# Nanobody mutants against Stage 0 sporulation protein A

Target, Stage 0 sporulation protein A from Eubacteriales: MDTIIRETLRPFGITRNYRGYPQTVRAIALVLEDESRLLNVTEEIYEVVALQTWCHPSNVERNIRTVVLCAWHTNRPLLVKMAGFTLTAPPRASQFIDIIASYIQREVLSDPSRRVLI

Starting nanobody, numbered sequentially along the chain: QVQLVESGGGMVQPGGSLRLSCAASGFSVYDAHMSWVRRAPGKGPEWVSTISKGRGLTSYADSVKGRFTISRDNAKNTLYLQMNSLKPEDTALYYCATPLKIGGRWTHHWGQGTQVTVSS

In silico complex, binder last:
């Protein structure tokens, strides 16, 4: 799971240089396991990720926003392609998590040959 | 006063099973996100599993997924970790952890841990 997420983020220039990188990977993994967490992102994603990464919940959302801005500036065309709709500004942290998780479910996990490489 | 007490550790052969318990006091396990964390000799802490507050949605580290099951018993105010198909790399001190918001500030609480040793 994490390997697929990390490879999906790589074209955006998102690496271990960002404090939000491991937090973004964990957030996407949580949504891939249960998308209903998006109904309460603060309690079911940010607070859970904060516990899993030993940091303050308010820092989790901020750190992910930094990752989102990196993705937007590094490879906006790919982010728009993954979203499948027009983005005129960087998406919110929760939208980014949803975009990437939905892309992985749609394009990666639905292809058995790609799942073997996780 | 918040207290977490882990138990159920021990020595087991590879392929064996153990069930860890974490007795909580000073808060309800239903109202808190709770995690199992482990620390192998010479290594830093590694997150193992979390159960979310309220609905109790579960998540697992990739290294334990399919082998470990986190659960809780709200009547006994206790968190559990069922560990199956144990491997030598699961050898570690296991402890439960919870973040609690006290006076508007998040604080992390954990117990002293219970040792799990997997070797022949």
């Amino acid at each position: 799971m994490d390997t697929i997420i990390r490879e999906t983020l790589r074209p955006f220039g998102i690496t271990r240089n960002y404090r939000g990188y491991p937090q973004t990977v964990r957030a996407i993994a949580l949504v891939l396991e249960d998308e209903s967490r998006l109904l309460n992102v603060t309690e079911e994603i940010y607070e859970v990720v904060a516990l899993q990464t030993w940091c303050h919940p308010s820092n989790v959302e901020r750190n992910i926003r930094t990752v989102v801005l990196c993705a937007w500036h590094t490879n906006r065309p790919l982010l728009v392609k993954m979203a499948g709709f027009t983005l005129t500004a960087p998406p919110r942290a929760s939208q980014f998590i949803d975009i990437i998780a939905s892309y992985i479910q749609r394009e990666v996990l639905s292809d058995p040959s790609r799942r073997v490489l996780i | 006063q918040v207290q977490l007490v882990e138990s159920g550790g021990g020595m087991v052969q590879p392929g064996g099973s153990l069930r860890l318990s974490c007795a909580a006091s000073g808060f309800s396990v239903y109202d808190a996100h709770m995690s199992w964390v482990r620390r192998a000799p010479g290594k830093g802490p590694e997150w193992v599993s979390t159960i979310s507050k309220g609905r109790g949605l579960t998540s697992y580290a990739d290294s334990v997924k399919g082998r470990f099951t986190i659960s809780r018993d709200n009547a006994k105010n206790t968190l559990y970790l069922q560990m199956n198909s144990l491997k030598p790399e699961d050898t570690a001190l296991y402890y439960c952890a919870t973040p609690l918001k006290i006076g508007g500030r998040w604080t992390h609480h954990w117990g002293q841990g219970t040792q799990v040793t997997v070797s022949s």

The structures and binding effects described here came from computational predictions, not from measurements.

## 1. H33Y and S52D

In the starting binder, His33 hydrogen-bonded to target Glu47 and the Glu43 backbone, and Ser52 to target Glu44. On a quick pass, the pair seemed to hurt predicted binding, and it was dropped. Tyr33 kept the backbone bond but lost Glu47, while Asp52 formed a salt bridge with target Arg37 but sat near Glu44. Charge repulsion may have contributed, though neither mutation was tested alone.

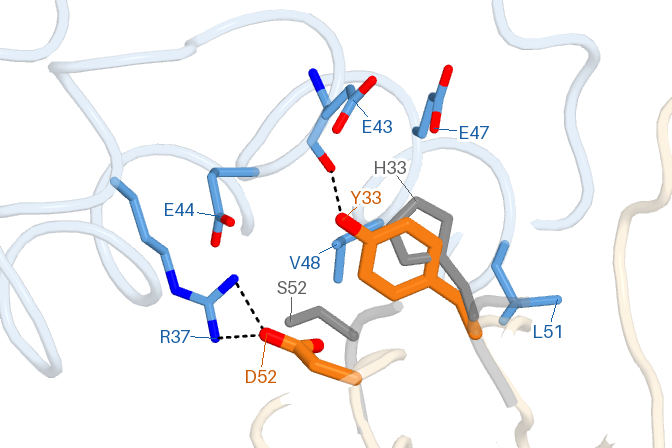
H33Y and S52D near target Arg37, Glu43, Glu44 and Glu47, with old side chains gray, new ones orange and target residues blue. The close-ups each come from a single predicted structure, whose polar contacts are dashed; only those that persist from model to model count as bonds in the text.

## 2. H108F

Binder His108, in CDR3, only grazed target Ala50, Leu51, Trp54 and Cys55. Applied to the starting design, H108F favored binding in the model, and this mutant became the current lead. Phe108 settled against Leu51 and Trp54, probably because a nonpolar ring suited this hydrophobic patch better than histidine.

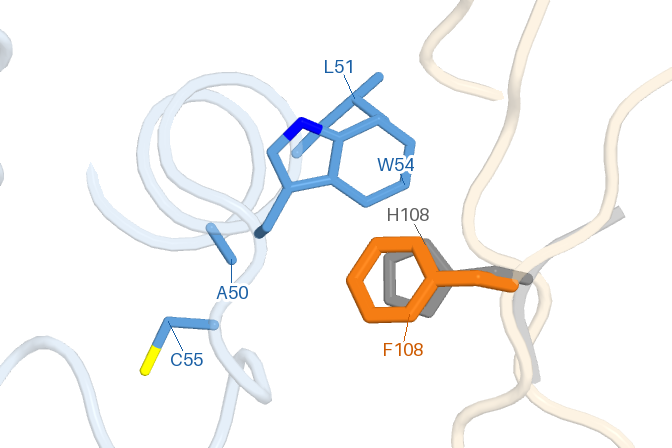
H108F beside target Ala50, Leu51, Trp54 and Cys55.

## 3. R55F

Binder Arg55, in CDR2, made a hydrogen bond to target Ser36 and a salt bridge with Glu44. Per the prediction, R55F appeared to compromise binding, so it was not kept. Phe55 merely brushed Glu44, and its ring could replace neither polar interaction, which likely explained the loss.

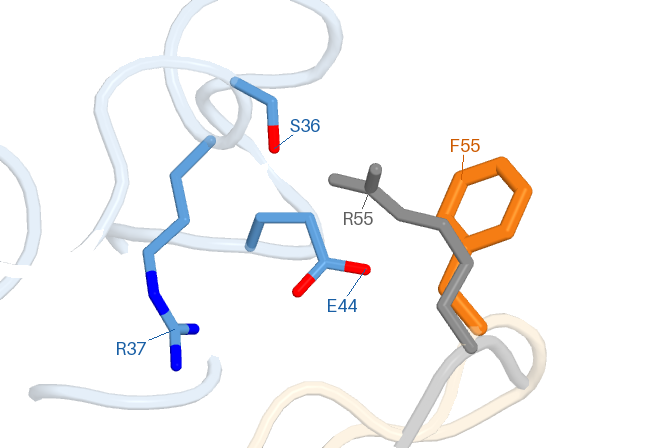
R55F beside target Ser36, Arg37 and Glu44.

## 4. F108P

Binder Phe108 rested on target Leu51 and Trp54. Introduced into the current lead, F108P produced a loss in computed binding, and phenylalanine stayed. Pro108 had no lasting contact with the target, and binder Thr50 lost a hydrogen bond to target Gln52. Proline was probably too short to cover the patch and may also have constrained the loop.

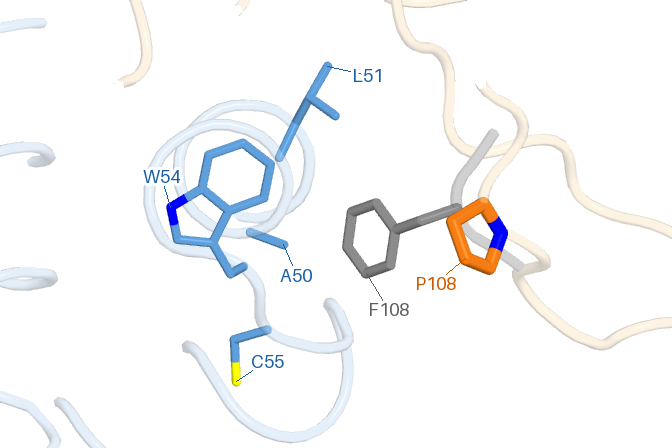
F108P with target Ala50, Leu51, Trp54 and Cys55.

## 5. S52N

Binder Ser52, in CDR2, hydrogen-bonded to target Glu44. With S52N, predicted binding stayed about level, and the current lead was unchanged. Asn52 bonded to target Arg37 instead, and binder Leu57 gained contact with target Asp34. The new interactions plausibly offset the lost one.

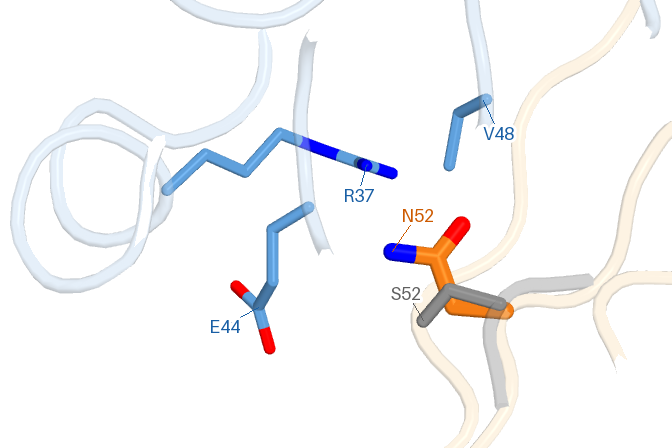
S52N among target Arg37, Glu44 and Val48.

## 6. R55G

This mutation removed the binder side chain that reached target Ser36 and Glu44. At first look, R55G seemed to hurt modelled binding, and it was set aside. Gly55 made no stable contact. Binder Tyr95 gained packing against target Trp54, apparently too little to make up for arginine's polar interactions.

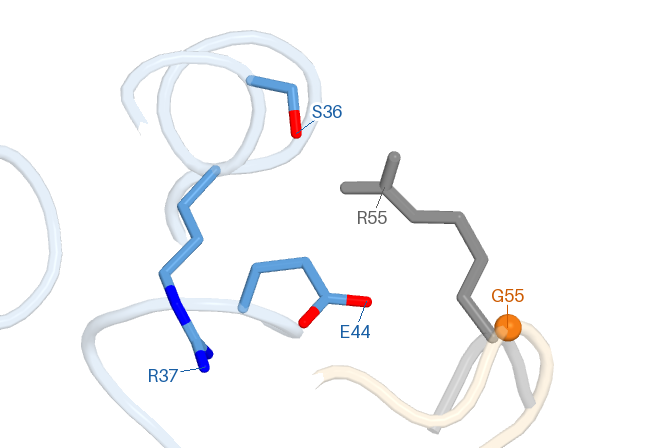
R55G near target Ser36, Arg37 and Glu44.

## 7. S59H

Binder Ser59, in CDR2, hydrogen-bonded to target Gln52. Applied to the current lead, S59H strongly disfavored binding in the prediction and was rejected. The mutant could not be placed reliably on the target, so its contacts were unknown. One possibility was that the ring crowded a site suited to a small hydroxyl group.

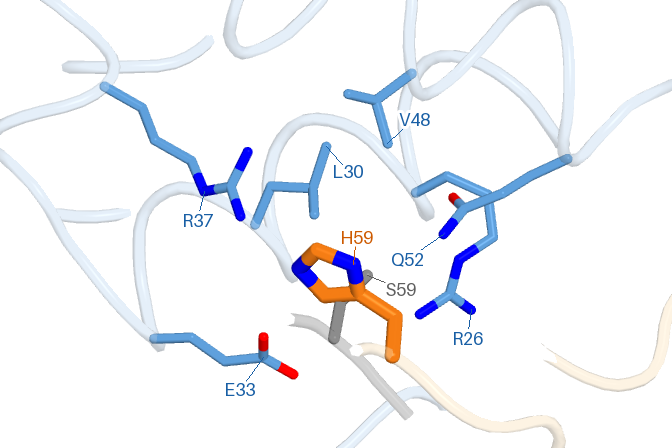
S59H with target Arg26, Leu30, Glu33, Arg37, Val48 and Gln52.

## 8. M34F

Binder Met34, in CDR1, had only marginal contact with target Leu51. By the calculation, M34F appeared neutral, and it was not carried forward. Phe34 was just as peripheral, although binder Thr50 gained contact with target Val48. Position 34 probably contributed little directly to the interface.

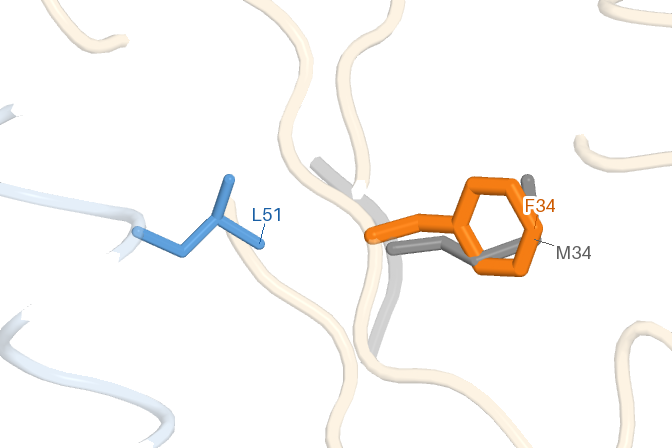
M34F near target Leu51.

## 9. R55H

Binder Arg55 still engaged target Ser36 and Glu44. Introduced into the current lead, R55H produced a drop in predicted binding, so arginine remained. His55 found no consistent partner. Although polar, histidine is shorter and mostly uncharged, and it likely lacked the reach and charge to stand in for arginine.

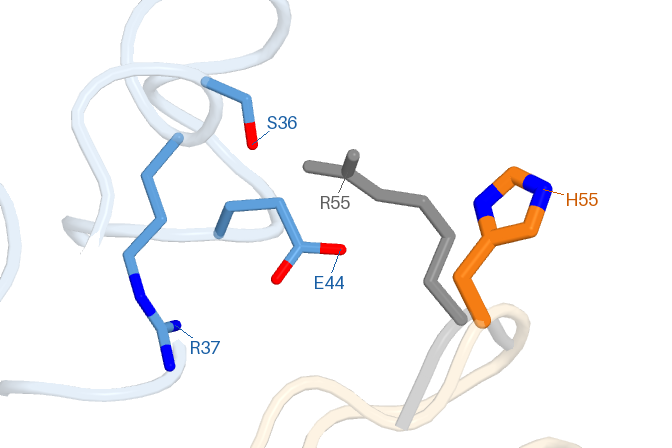
R55H alongside target Ser36, Arg37 and Glu44.

## 10. S52T

This mutation added a methyl group to binder Ser52, the hydrogen-bond partner of target Glu44. Computed binding went down with S52T, and serine was retained. Thr52 lost that bond and only skimmed target Arg37 and Val48. Binder Ser35, Trp47 and Thr50 also lost interactions with target Leu51, Arg26 and Gln52, respectively, suggesting that the branched side chain shifted the surrounding interface.

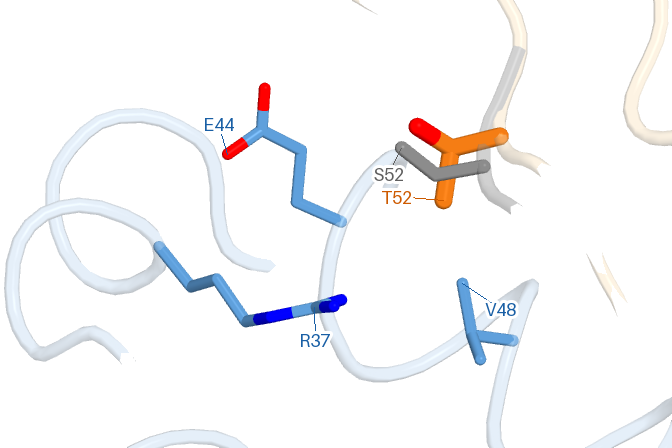
S52T among target Arg37, Glu44 and Val48.

## 11. L57D

Binder Leu57, in CDR2, lay against target Arg37. On a quick pass, L57D seemed to hurt predicted binding badly, and it was discarded. No dependable model of the complex emerged to explain why. Aspartate might have paired with Arg37, but lost nonpolar packing and repulsion from target Asp34 and Glu44 may have mattered more.

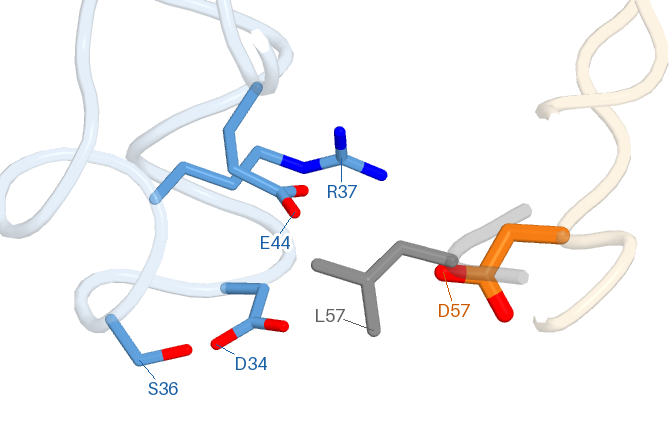
L57D near target Asp34, Ser36, Arg37 and Glu44.

## 12. G54R and T58L

In the binder's CDR2, Gly54 had no regular target contact, and Thr58 lightly touched target Glu33 and Arg37. Applied together, the mutations favored modelled binding, and this mutant became the current lead. Arg54 formed a salt bridge with target Glu43, which binder His33 now also packed against, while Leu58 stayed at the margin. Binder Arg55 lost its bridge to target Glu44 but kept its bond to Ser36. The new charge pair was a plausible source of the gain, but neither mutation was isolated.

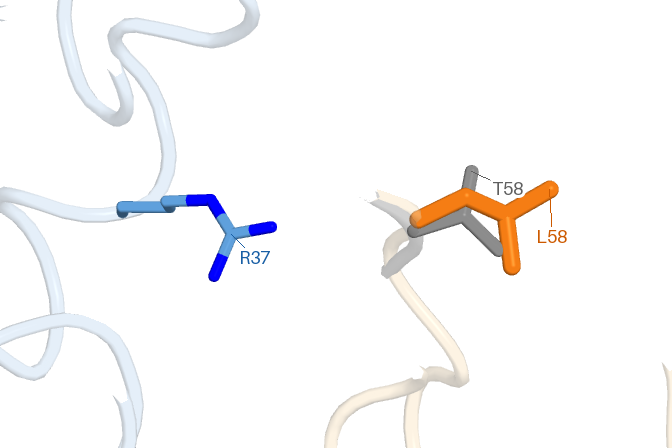
T58L beside target Arg37.

## 13. S52F and R55Q

Binder Ser52 and Arg55 hydrogen-bonded to target Glu44 and Ser36, respectively. Per the prediction, the double mutation appeared to compromise binding severely, and the current lead stood. The mutant's placement was too uncertain to assign contacts. Bulk at position 52, lost charge at 55, or both could have been responsible.

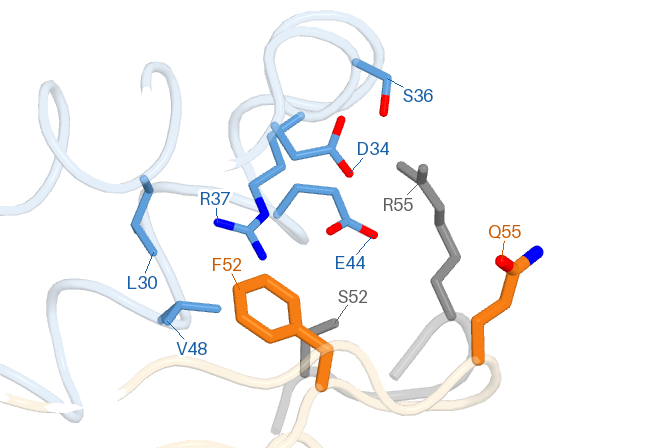
S52F and R55Q with target Asp34, Ser36, Arg37, Glu44 and Val48.

## 14. S59Y and A97V

Binder Ser59 bonded to target Gln52, while Ala97, in CDR3, sat at the edge of target Leu51 and Trp54. Introduced into the current lead, the pair produced a large loss in computed binding and was dropped. Tyr59 traded the Gln52 bond for one to the target's Glu44 backbone and pressed against Leu30, Arg37 and Val48. Val97 had no persistent contact, and binder His33, Ser35 and Trp47 each lost a packing partner. Tyrosine may have displaced its neighbors despite its new contacts, though A97V could have shared the blame.

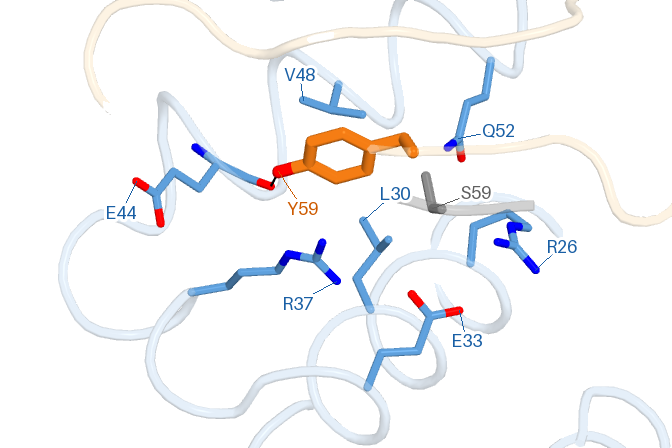
S59Y among target Leu30, Arg37, Glu44, Val48 and Gln52.

## 15. F108H

This mutation restored the starting residue where binder Phe108 now leaned on target Leu51 and Cys55. With F108H, predicted binding went down, so phenylalanine was kept. His108 again made only glancing contact with target Ala50, Leu51, Trp54 and Cys55, supporting the inference that this patch preferred a large nonpolar side chain.

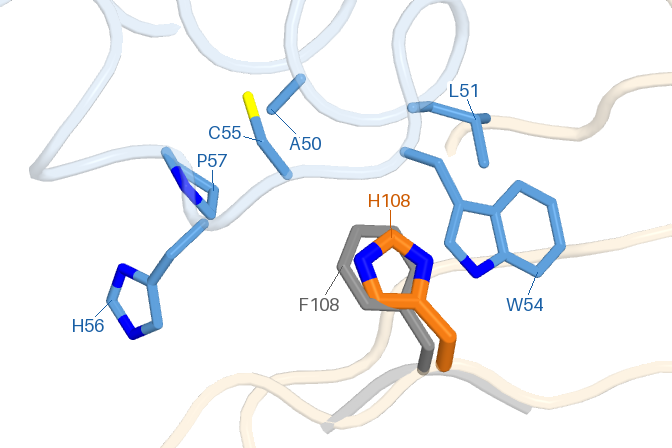
F108H near target Ala50, Leu51, Trp54 and Cys55.

## 16. S59I and T98S

Binder Ser59 held its hydrogen bond to target Gln52, and Thr98, in CDR3, scarcely reached target Leu51. At first look, the pair seemed to hurt modelled binding greatly, and neither mutation was kept. No trustworthy bound arrangement was found. Isoleucine's bulk and missing hydroxyl offered an explanation consistent with the earlier Ser59 mutants, but an effect of T98S could not be excluded.

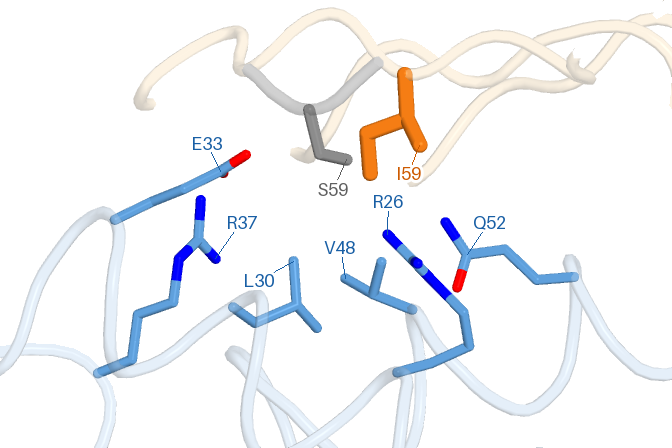
S59I with target Arg26, Leu30, Glu33, Arg37, Val48 and Gln52.

## 17. P99L

Binder Pro99, in CDR3, rested against target Leu51. Applied to the current lead, P99L favored predicted binding and was carried forward. Leu99 kept that contact and also reached target Ala50 and Pro57, probably burying more of the hydrophobic patch.

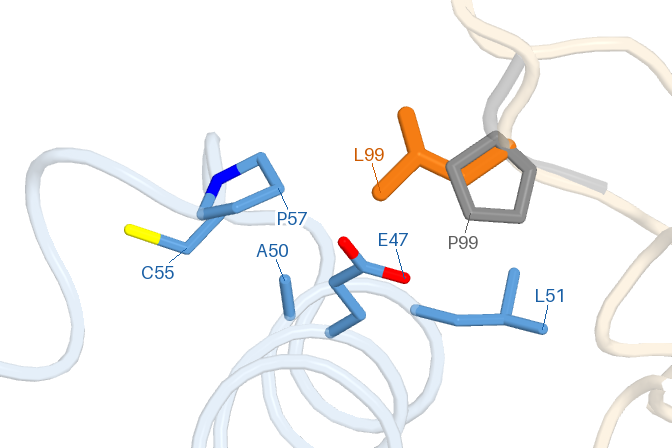
P99L beside target Glu47, Ala50, Leu51, Cys55 and Pro57.

## 18. R55K and S59G

Binder Arg55 and Ser59 hydrogen-bonded to target Ser36 and Gln52, respectively. By the calculation, the pair appeared to compromise binding heavily, and it was rejected. Lys55 only brushed target Ser36 and Glu44, Gly59 hardly met target Glu33, and binder Thr50 lost its own bond to Gln52. Neither mutation added bulk, so lost hydrogen bonds were a likelier cause than crowding, though the two effects could not be separated.

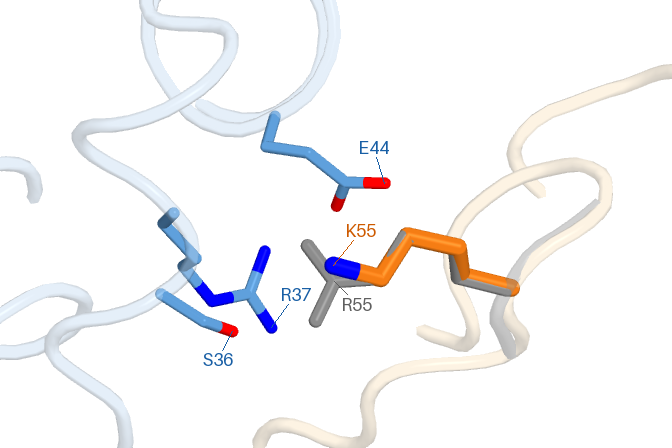
R55K near target Ser36, Arg37 and Glu44.

## The final design and what the target favored

The best design was mutant 17, which carried G54R, T58L, P99L and H108F. It was predicted to bind far better than the starting nanobody, with a confidently modelled interface.

Final sequence: QVQLVESGGGMVQPGGSLRLSCAASGFSVYDAHMSWVRRAPGKGPEWVSTISKRRGLLSYADSVKGRFTISRDNAKNTLYLQMNSLKPEDTALYYCATLLKIGGRWTFHWGQGTQVTVSS

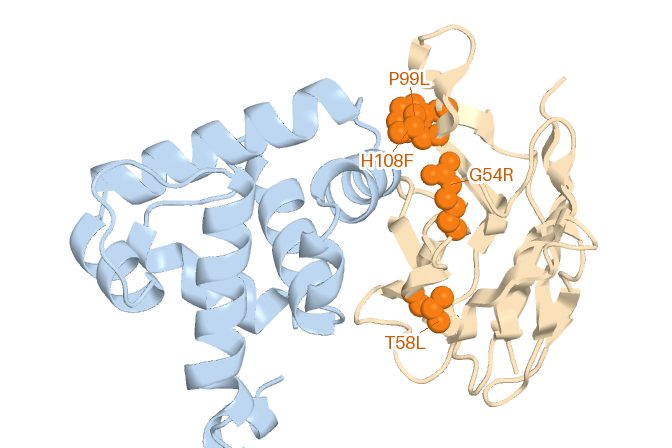
The whole final complex, with the target pale blue, the binder pale orange and side chains that differ from the start as orange spheres.

The predictions favored substantial nonpolar side chains over the target patch formed by Ala50, Leu51, Trp54, Cys55 and Pro57. Binder Leu99 and Phe108 each helped as single mutations, while Val37, Tyr95, Ala97 and Trp110 also packed around target Trp54. Histidine or proline at 108 fared worse.

Along the target's acidic stretch of Glu43, Glu44 and Glu47, the models favored positive charges and hydrogen-bond donors, supplied by binder His33, Ser52, Lys53 and Arg54, although Arg54 was only tested together with Leu58. Nearby, binder Arg55 bonded to target Ser36 and outperformed phenylalanine, glycine and histidine, and Leu57 was far preferable to aspartate against target Arg37.

The predictions also favored small polar side chains at binder positions 52 and 59. Position 52 tolerated asparagine but not threonine, and double mutants carrying aspartate or phenylalanine there lost ground. Every mutant that replaced Ser59, and with it the serine's hydrogen bond to target Gln52, fared far worse, though only histidine was tried alone. Overall, the models favored keeping these serines, avoiding new acidic residues in CDR2, and adding hydrophobic bulk at CDR3 positions 99 and 108.